Side-chain choices for a nanobody against an SCP2 sterol-binding domain

The surface covered here is a mostly helical patch on an SCP2 sterol-binding domain-containing protein from Clostridia. Alanines make much of it shallow and greasy, a tyrosine and a methionine add larger surfaces, and several aspartates around them carry negative charge. The binder is a nanobody, a single antibody domain that makes most of its contacts through three loops, CDR1 to CDR3. All structures and outcomes below are computed, not measured.

Target sequence: MTYEQVVAKVKAKFADADASSIEGTQAIQINLEGKNVEGIFYIEAKDGKVNVEPYDYHDNWATVTIAPTNLLKILDGKLDPAAAYAADKVVINGSADAVMRILKLAK

Starting nanobody: QVQLQESGGGLVQAGGSLRLSCVASGRTIEDDLVVWFRQAPGKERKFVAAILHENINYAESVKGRFTISRDNAKNTVHLQMNSLKPEDTAVYYCHSKDVRTGEKYWGKGTQVTVSS

The two are predicted to dock like this:
Amino acid sequence: MTYEQVVAKVKAKFADADASSIEGTQAIQINLEGKNVEGIFYIEAKDGKVNVEPYDYHDNWATVTIAPTNLLKILDGKLDPAAAYAADKVVINGSADAVMRILKLAK
Amino acid sequence: QVQLQESGGGLVQAGGSLRLSCVASGRTIEDDLVVWFRQAPGKERKFVAAILHENINYAESVKGRFTISRDNAKNTVHLQMNSLKPEDTAVYYCHSKDVRTGEKYWGKGTQVTVSS
């Protein structure tokens, strides 16, 4: 699985997401760390929508370091994000609350 | 130094209810991620429920039956377990993670046994 394939799957999980419950603009930076799959993208909740783009984000609420397989399991509902964080499968720098709020928006 | 103590387990008939408590000493857990796990004999430890401020999550198998809550004045997290089934039989563990430092704490567990 390539970085581009991972980002495309993440974009699909958020394409119809409803971020109306999110106040203002909140974003998290994702740092992928996996065998032969490394790279960054952000997930931004803004104006009731979620944007996923392969760029740095300057005012992100948190930075998340995670293996691509664990991220996809979370977005597919096969791994609870709080359980993953408790087991150190997700490293969060910044607001863990924002990470939980934004990841819940996936469909 | 830091201790988590679970209580409220016991033997109950199917369809009954139990309320578990996890009381912390040595640190305030109001801002921690607090997770309930359970482990049946010979099985892996499984996620049950988690609370971090307003963020609350449940395992699919317990949604609608279990409720996690926090009493910050008593430095305590509760798990209200209703409509219990024999498959809920396990040792229930309280886990707390300091989200600033990554430090983790475990309780010793409390046994829940649901008879058919």
């Amino acid at each position: 699985m390539t970085y581009e394939q991972v980002v495309a799957k993440v974009k699909a999980k958020f394409a119809d997401a409803d971020a109306s419950s999110i106040e203002g603009t909140q974003a998290i930076q994702i740092n992928l760390e996996g065998k032969n799959v490394e790279g960054i993208f952000y997930i931004e909740a803004k104006d009731g929508k979620v944007n996923v783009e392969p760029y740095d984000y300057h005012d992100n609420w948190a930075t998340v370091t995670i293996a691509p397989t664990n991220l996809l399991k979370i977005l597919d509902g096969k791994l609870d994000p709080a359980a993953a964080y408790a087991a150190d499968k997700v490293v969060i720098n910044g607001s863990a609350d924002a990470v939980m709020r934004i990841l819940k928006l996936a469909k | 130094q830091v201790q988590l103590q679970e209580s409220g387990g016991g033997l109950v008939q199917a369809g009954g209810s139990l309320r578990l408590s996890c009381v912390a000493s040595g640190r305030t857990i109001e801002d921690d991620l607090v997770v309930w796990f359970r482990q049946a004999p010979g099985k892996e430890r499984k996620f049950v429920a988690a609370i971090l401020h307003e963020n609350i999550n449940y395992a699919e198998s317990v949604k609608g039956r279990f409720t996690i809550s926090r009493d910050n004045a008593k430095n305590t997290v509760h798990l209200q377990m209703n409509s219990l089934k024999p498959e809920d039989t396990a040792v229930y563990y309280c886990h707390s993670k300091d989200v600033r430092t990554g430090e983790k704490y475990w309780g010793k567990g409390t046994q829940v046994t649901v008879s058919s």

Residues are numbered sequentially along each chain, not by an antibody scheme. In the starting model, the binder's L33 (CDR1) and L52 (CDR2) pack on target alanines, while H53, N55 and N57 (CDR2) hydrogen-bond to target aspartates. In CDR3, the binder's K97 and K104 both form salt bridges with target D88. Each candidate below is compared with the parent, the best design up to that point.

Problem: What happens if the CDR1 leucine is shortened by L33V? In the parent, L33 packs on target A82 and A86.

Solution: The substitution is predicted to weaken binding. V33 packs on target A82 and Y85, and the binder's H95 now reaches A86. The smaller side chain may fill the patch less well, but the contacts explain the loss only in part. The parent stays.

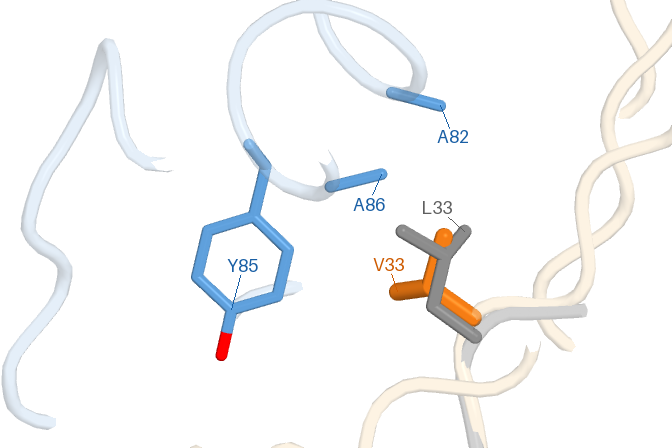
Close-up of L33V, old side chain gray and new one orange, with target A82, Y85 and A86 in blue. Here and below, any dashes link polar atoms that lie close in one sampled model; the text goes by what most predictions agree on, which may be fewer bonds.

Problem: Can CDR3 take a more polar residue through V99T? V99 packs on target Y85 and makes a backbone hydrogen bond to it.

Solution: The calculation sees practically no difference, so the parent is kept. T99 loses the backbone bond but packs on both Y85 and A96. Threonine is close to valine in size, which probably helps it to fit.

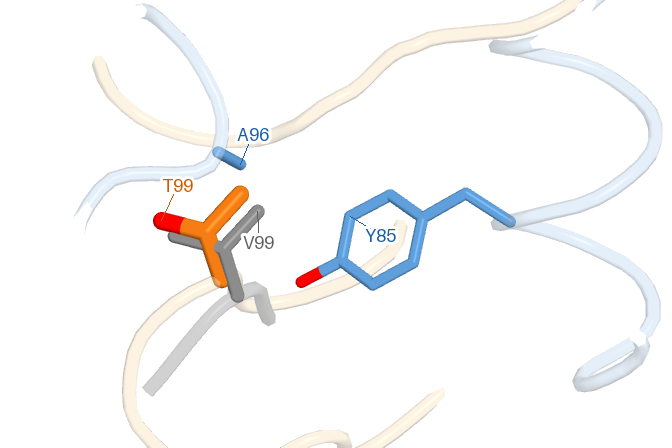
Close-up of V99T with target Y85 and A96.

Problem: In CDR2, N55 hydrogen-bonds to target D97 and packs on M100. Is a greasy side chain, N55I, a fair exchange?

Solution: N55I is favored by the calculation and becomes the new parent. The hydrogen bond goes, but I55 packs on target D97, M100 and R101. A likely reason is that a hydrophobic side chain suits the neighborhood of M100 better than an amide does.

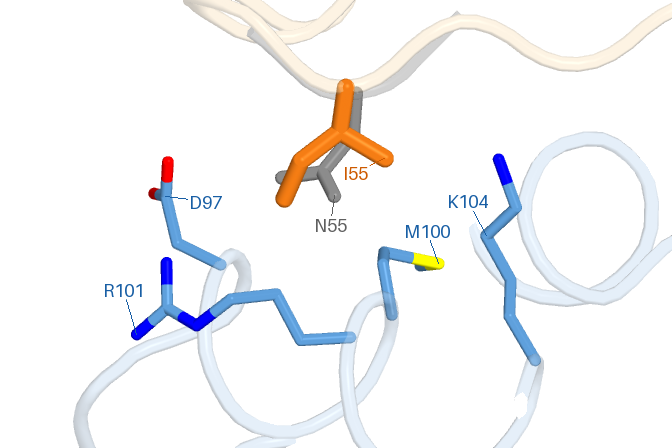
Close-up of N55I with target D97, M100, R101 and K104.

Problem: What does L33W/N57G do? L33 packs on target A82 and A86, and N57 hydrogen-bonds to target D80 and K104.

Solution: The pair is strongly disfavored by the calculation, and the parent stands. Neither new residue is placed reliably in the model, so its contacts cannot explain the result. Tryptophan may be too bulky here, and glycine has no side chain to replace the asparagine's bonds, but the two effects cannot be separated.

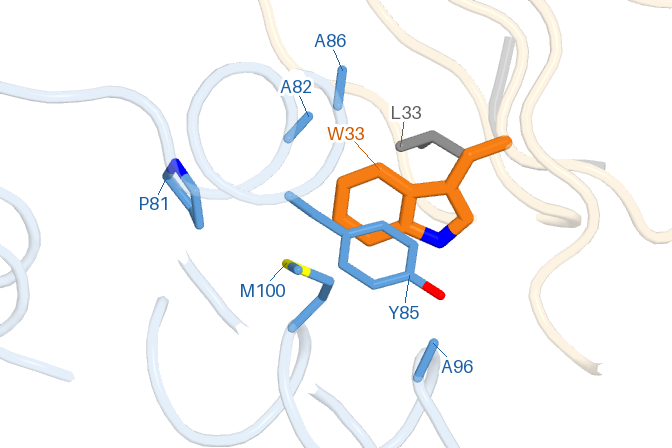
Close-up of L33W with target P81, A82, Y85, A86, A96 and M100.

Problem: The binder's K104 in CDR3 forms a salt bridge with target D88. Can K104L trade that charge for grease?

Solution: It is far inferior by the score, so the parent remains. L104 only grazes target A86 and D88, although the binder's L33 gains contact with Y85. Leucine cannot pair with an aspartate, and the lost charge is the probable cause.

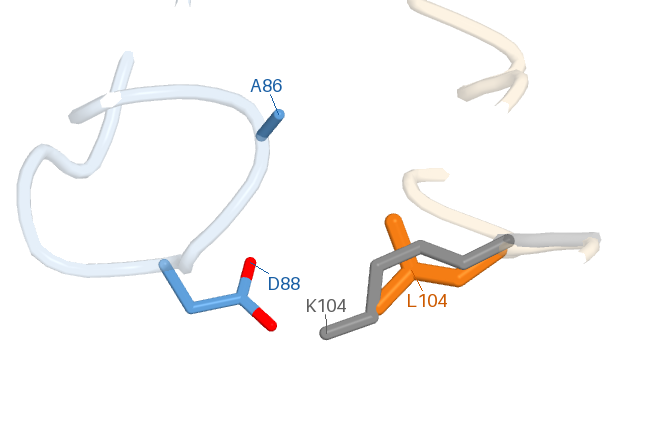
Close-up of K104L with target A86 and D88.

Problem: L52 in CDR2 packs on target A96 and D97. Would an aromatic ring, L52Y, cover more?

Solution: L52Y is computed to be highly unfavorable, and the parent is unchanged. The model gives Y52 no dependable position, so the contacts say little. The larger, more polar side chain may simply not fit.

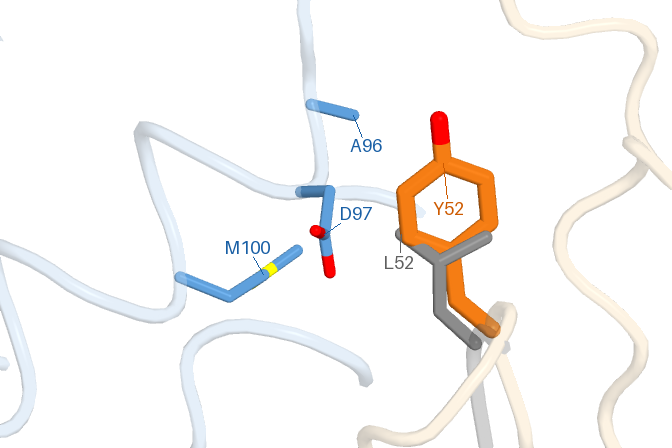
Close-up of L52Y with target A96, D97 and M100.

Problem: L33V returns beside a new partner, as L33V/N57S. L33 packs on target A82 and A86, while N57 hydrogen-bonds to target D80 and K104. How does the pair fare?

Solution: It is predicted to strengthen binding and becomes the parent. V33 packs on target A82 and Y85, and S57 keeps the bond to D80 but not the one to K104. The binder's H95 gains A86 and its K104 packs on D88, while V99 loses its backbone bond. Serine is small and still polar, which may suit D80. The pair's gain cannot be assigned to either substitution, since L33V alone was tested in an earlier parent.

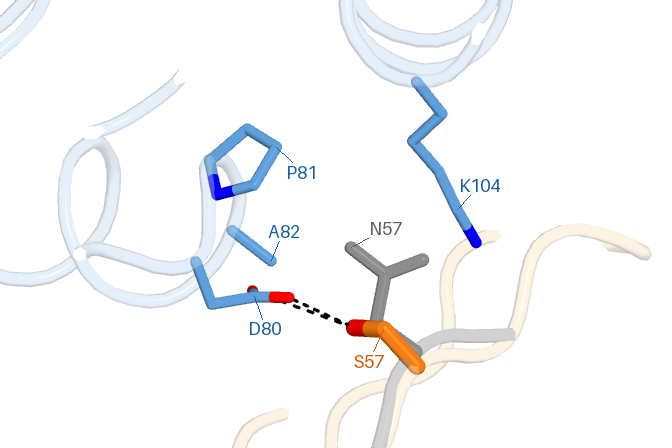
Close-up of N57S with target D80, P81, A82 and K104.

Problem: Next comes H53G/V99T. H53 packs on target D97 and hydrogen-bonds to it, and V99 now packs on Y85 and A96. Can both be replaced?

Solution: The calculation disfavors this candidate by a wide margin, and the parent holds. G53 hardly meets D97, T99 keeps only Y85, and the binder's L52 and I55 also lose D97. Glycine has no side chain with which to replace the histidine's bond, a plausible cause, although V99T is not excluded as a contributor.

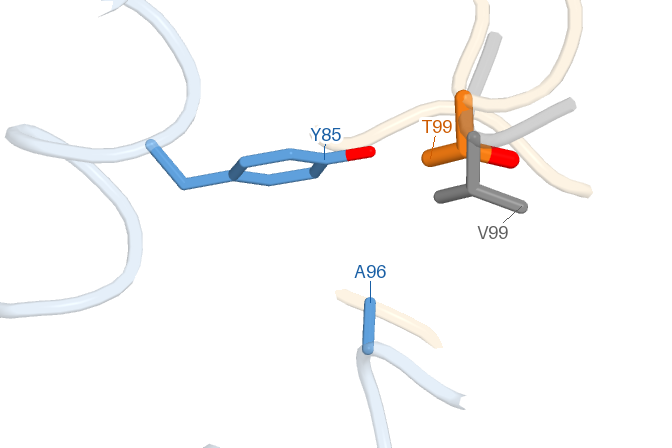
Close-up of V99T with target Y85 and A96.

Problem: Could a positive charge facing target D97 help? L52R/I56V replaces L52, which packs on A96 and D97, and I56, whose backbone hydrogen-bonds to target K104.

Solution: The pair is predicted to weaken binding severely, so the parent is retained. R52 does form a salt bridge with D97 but loses A96, and V56 has only marginal contact with K104. The new charge apparently does not repay what the pair gives up.

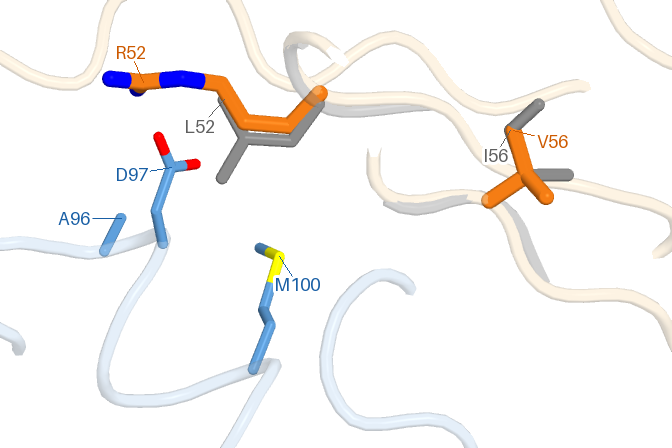
Close-up of L52R and I56V with target A96, D97 and M100.

Problem: What if the same leucine, packed on target A96 and D97, becomes small and polar through L52S?

Solution: L52S is inferior by the score, and by a lot; the parent remains. S52 hydrogen-bonds to D97 but loses A96, while the binder's H53 loses its bond to D97 and I56 its backbone bond to K104. The binder's E54 gains a salt bridge with target R101, evidently not enough. Serine offers little greasy surface, the likely weakness.

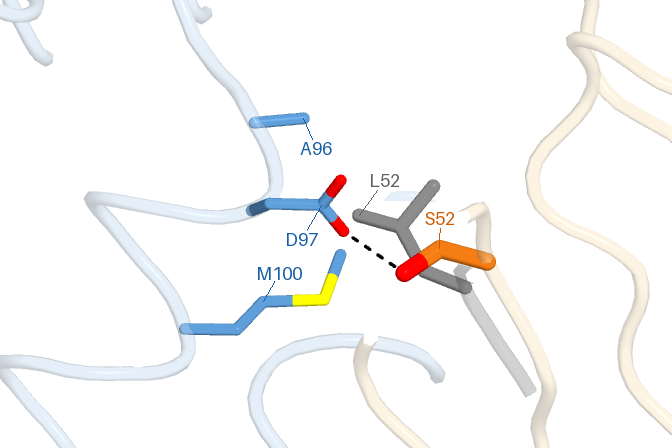
Close-up of L52S with target A96, D97 and M100.

Problem: A50V/K97L adds bulk in CDR2 and removes a charge from CDR3. A50 has slight contact with target D80 and A82. K97 packs on Y85, hydrogen-bonds to its backbone and forms a salt bridge with D88. Is the exchange tolerated?

Solution: It is computed to be very unfavorable, and the parent stays. Neither new side chain is modelled with confidence. Leucine cannot make the lysine's salt bridge, which may account for much of the loss, but A50V was never tested alone.

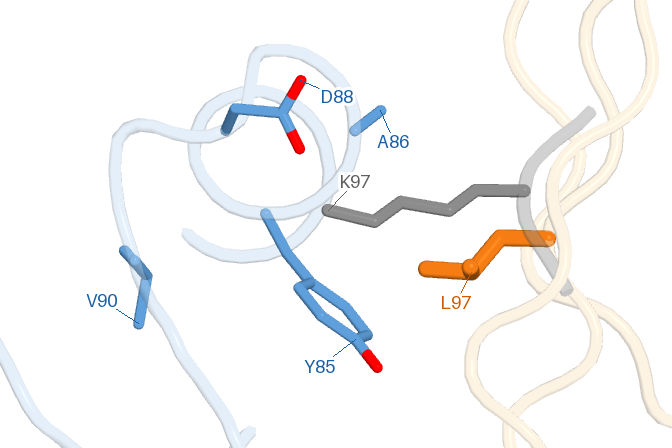
Close-up of K97L with target Y85, A86, D88 and V90.

Problem: V33I/H53R enlarges V33, which packs on target A82 and Y85, and replaces H53, which packs on D97 and hydrogen-bonds to it. Does the added size and charge pay?

Solution: The calculation rejects the pair heavily, leaving the parent in place. I33 keeps both contacts and R53 gains a salt bridge with D97. Elsewhere, the binder's I56 loses its backbone bond to target K104 and H95 loses A86, though S57 gains a bond to K104. These changes do not fully explain so large a drop.

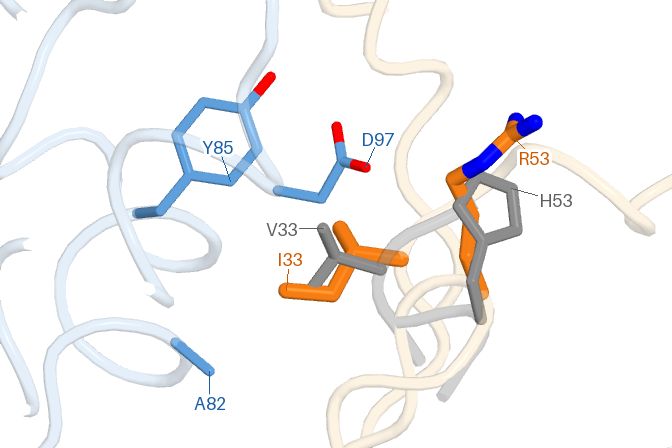
Close-up of V33I and H53R with target A82, Y85 and D97.

Problem: L52V/S57D trims L52, which packs on target A96 and D97, and puts an acid in place of S57, which hydrogen-bonds to D80. What follows?

Solution: Binding is predicted to weaken greatly, and the parent is kept. V52 only skims D97 and M100. D57 forms a salt bridge with target K104 but sits near D80, where like charges should repel. Either change could be to blame.

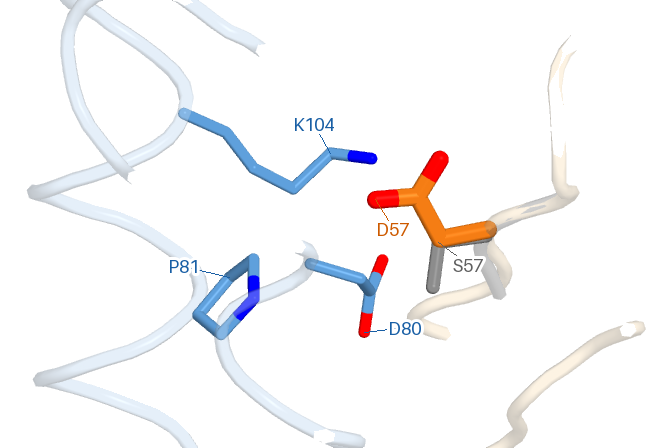
Close-up of S57D with target D80, P81 and K104.

Problem: S57W/D98Y brings in two aromatic residues. S57 hydrogen-bonds to target D80, and D98 has a slight contact with Y85. Is the extra surface useful?

Solution: The pair is inferior by the score, so the parent stands. W57 packs on target P81, A82, M100 and K104 but gives up the bond to D80, while Y98 touches Y85 no more than before. V99 also loses Y85. Wider packing seems not to make up for the lost polar contact.

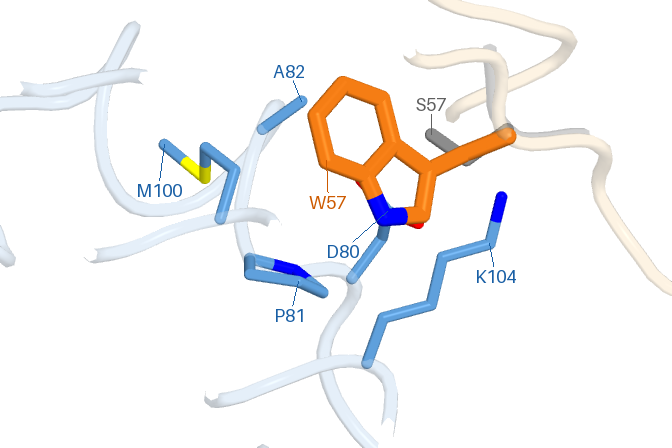
Close-up of S57W with target D80, P81, A82, M100 and K104.

Problem: I56Q/K97E changes I56, whose backbone bonds to target K104, and reverses the charge of K97, which packs on Y85, bonds to its backbone and pairs with D88. What does the reversal do?

Solution: The candidate is strongly disfavored by the calculation, and the parent is unchanged. Q56 hardly contacts K104. E97 still packs on Y85 but now lies near D88, and repulsion between two acids is a reasonable explanation, with I56Q a possible contributor.

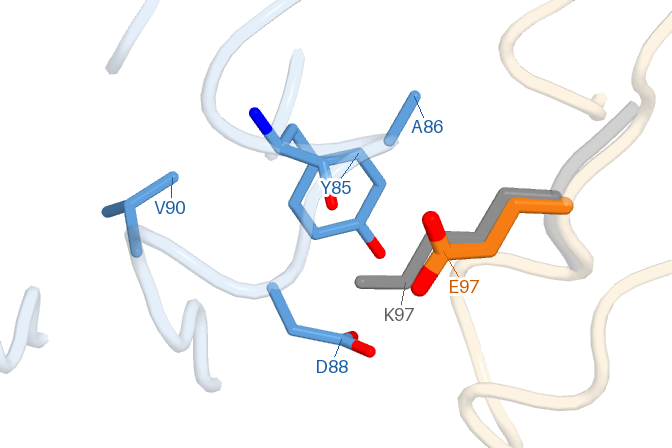
Close-up of K97E with target Y85, A86, D88 and V90.

Problem: V99T appears again, now as V99T/G102Q. V99 packs on target Y85 and A96, and G102 has no lasting contact with the target. Can the pair add anything?

Solution: It is computed to be favorable and becomes the parent. T99 keeps both contacts, Q102 hydrogen-bonds to Y85, and the binder's K104 gains a bond to the backbone of A86. The new polar side chain at 102 may explain the gain, though the pair was tested only together.

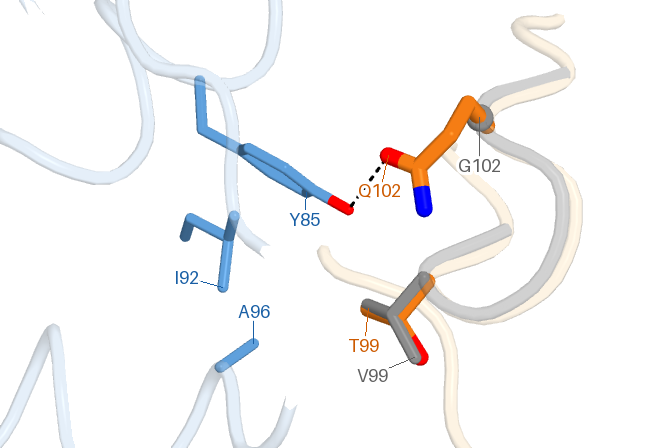
Close-up of V99T and G102Q with target Y85, I92 and A96.

Problem: V33I/I55L adjusts two greasy residues. V33 packs on target A82 and Y85, and I55 on D97 and M100. Does their exact shape matter?

Solution: The pair is far inferior by the score, and the parent stays. I33 keeps its contacts, but L55 exchanges M100 for R101. The binder's V35 loses A82, and its K104 loses the bond to the A86 backbone. Losing M100 may matter, but the contacts do not settle which substitution does the harm.

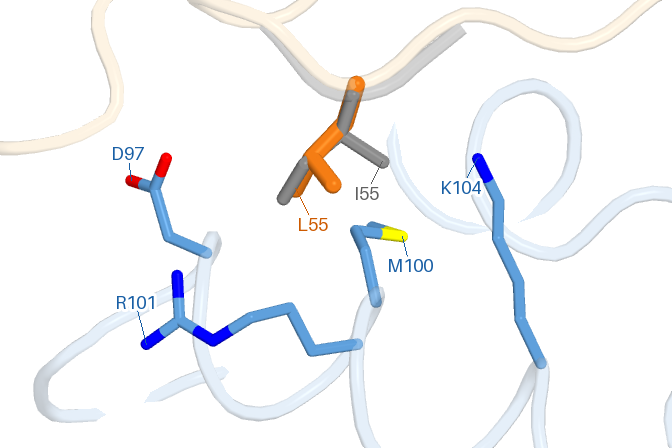
Close-up of I55L with target D97, M100, R101 and K104.

The overall best is therefore the parent that carries L33V, N55I, N57S, V99T and G102Q, predicted to be far better than the starting nanobody.

Final nanobody: QVQLQESGGGLVQAGGSLRLSCVASGRTIEDDVVVWFRQAPGKERKFVAAILHEIISYAESVKGRFTISRDNAKNTVHLQMNSLKPEDTAVYYCHSKDTRTQEKYWGKGTQVTVSS

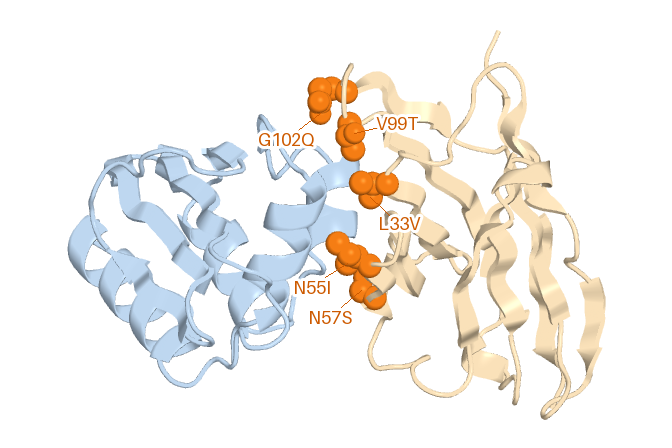
The whole final complex, target pale blue and binder pale orange, with the side chains that differ from the start as orange spheres.

What does this target want from a binder? The predictions favor greasy side chains of fitting size over the alanines and M100, with polar or positive groups at the aspartates. Binder position 52 is the clearest case: leucine, packed on target A96 and D97, outdoes tyrosine and serine alone, and arginine and valine in pairs. At 55, isoleucine beats asparagine, and leucine did poorly in a pair. At 33, valine serves in the best design, but leucine was better in the starting one, and tryptophan and isoleucine fell short only in pairs.

Around the acids, the predictions favor lysine at binder positions 97 and 104, both paired with target D88. Losing the charge at 104 is costly by itself, while losing or reversing it at 97 was tested only beside other changes. Histidine at 53 holds D97, and neither glycine nor arginine replaced it well in pairs. A small polar serine at 57 suits D80 better than aspartate or tryptophan appear to, again judging from pairs. Threonine at 99 is tolerated, and glutamine at 102 adds a bond to Y85. Best avoided, on these predictions, are acids near D80 or D88, and new charges or hydrogen bonds bought with the greasy contact at 52.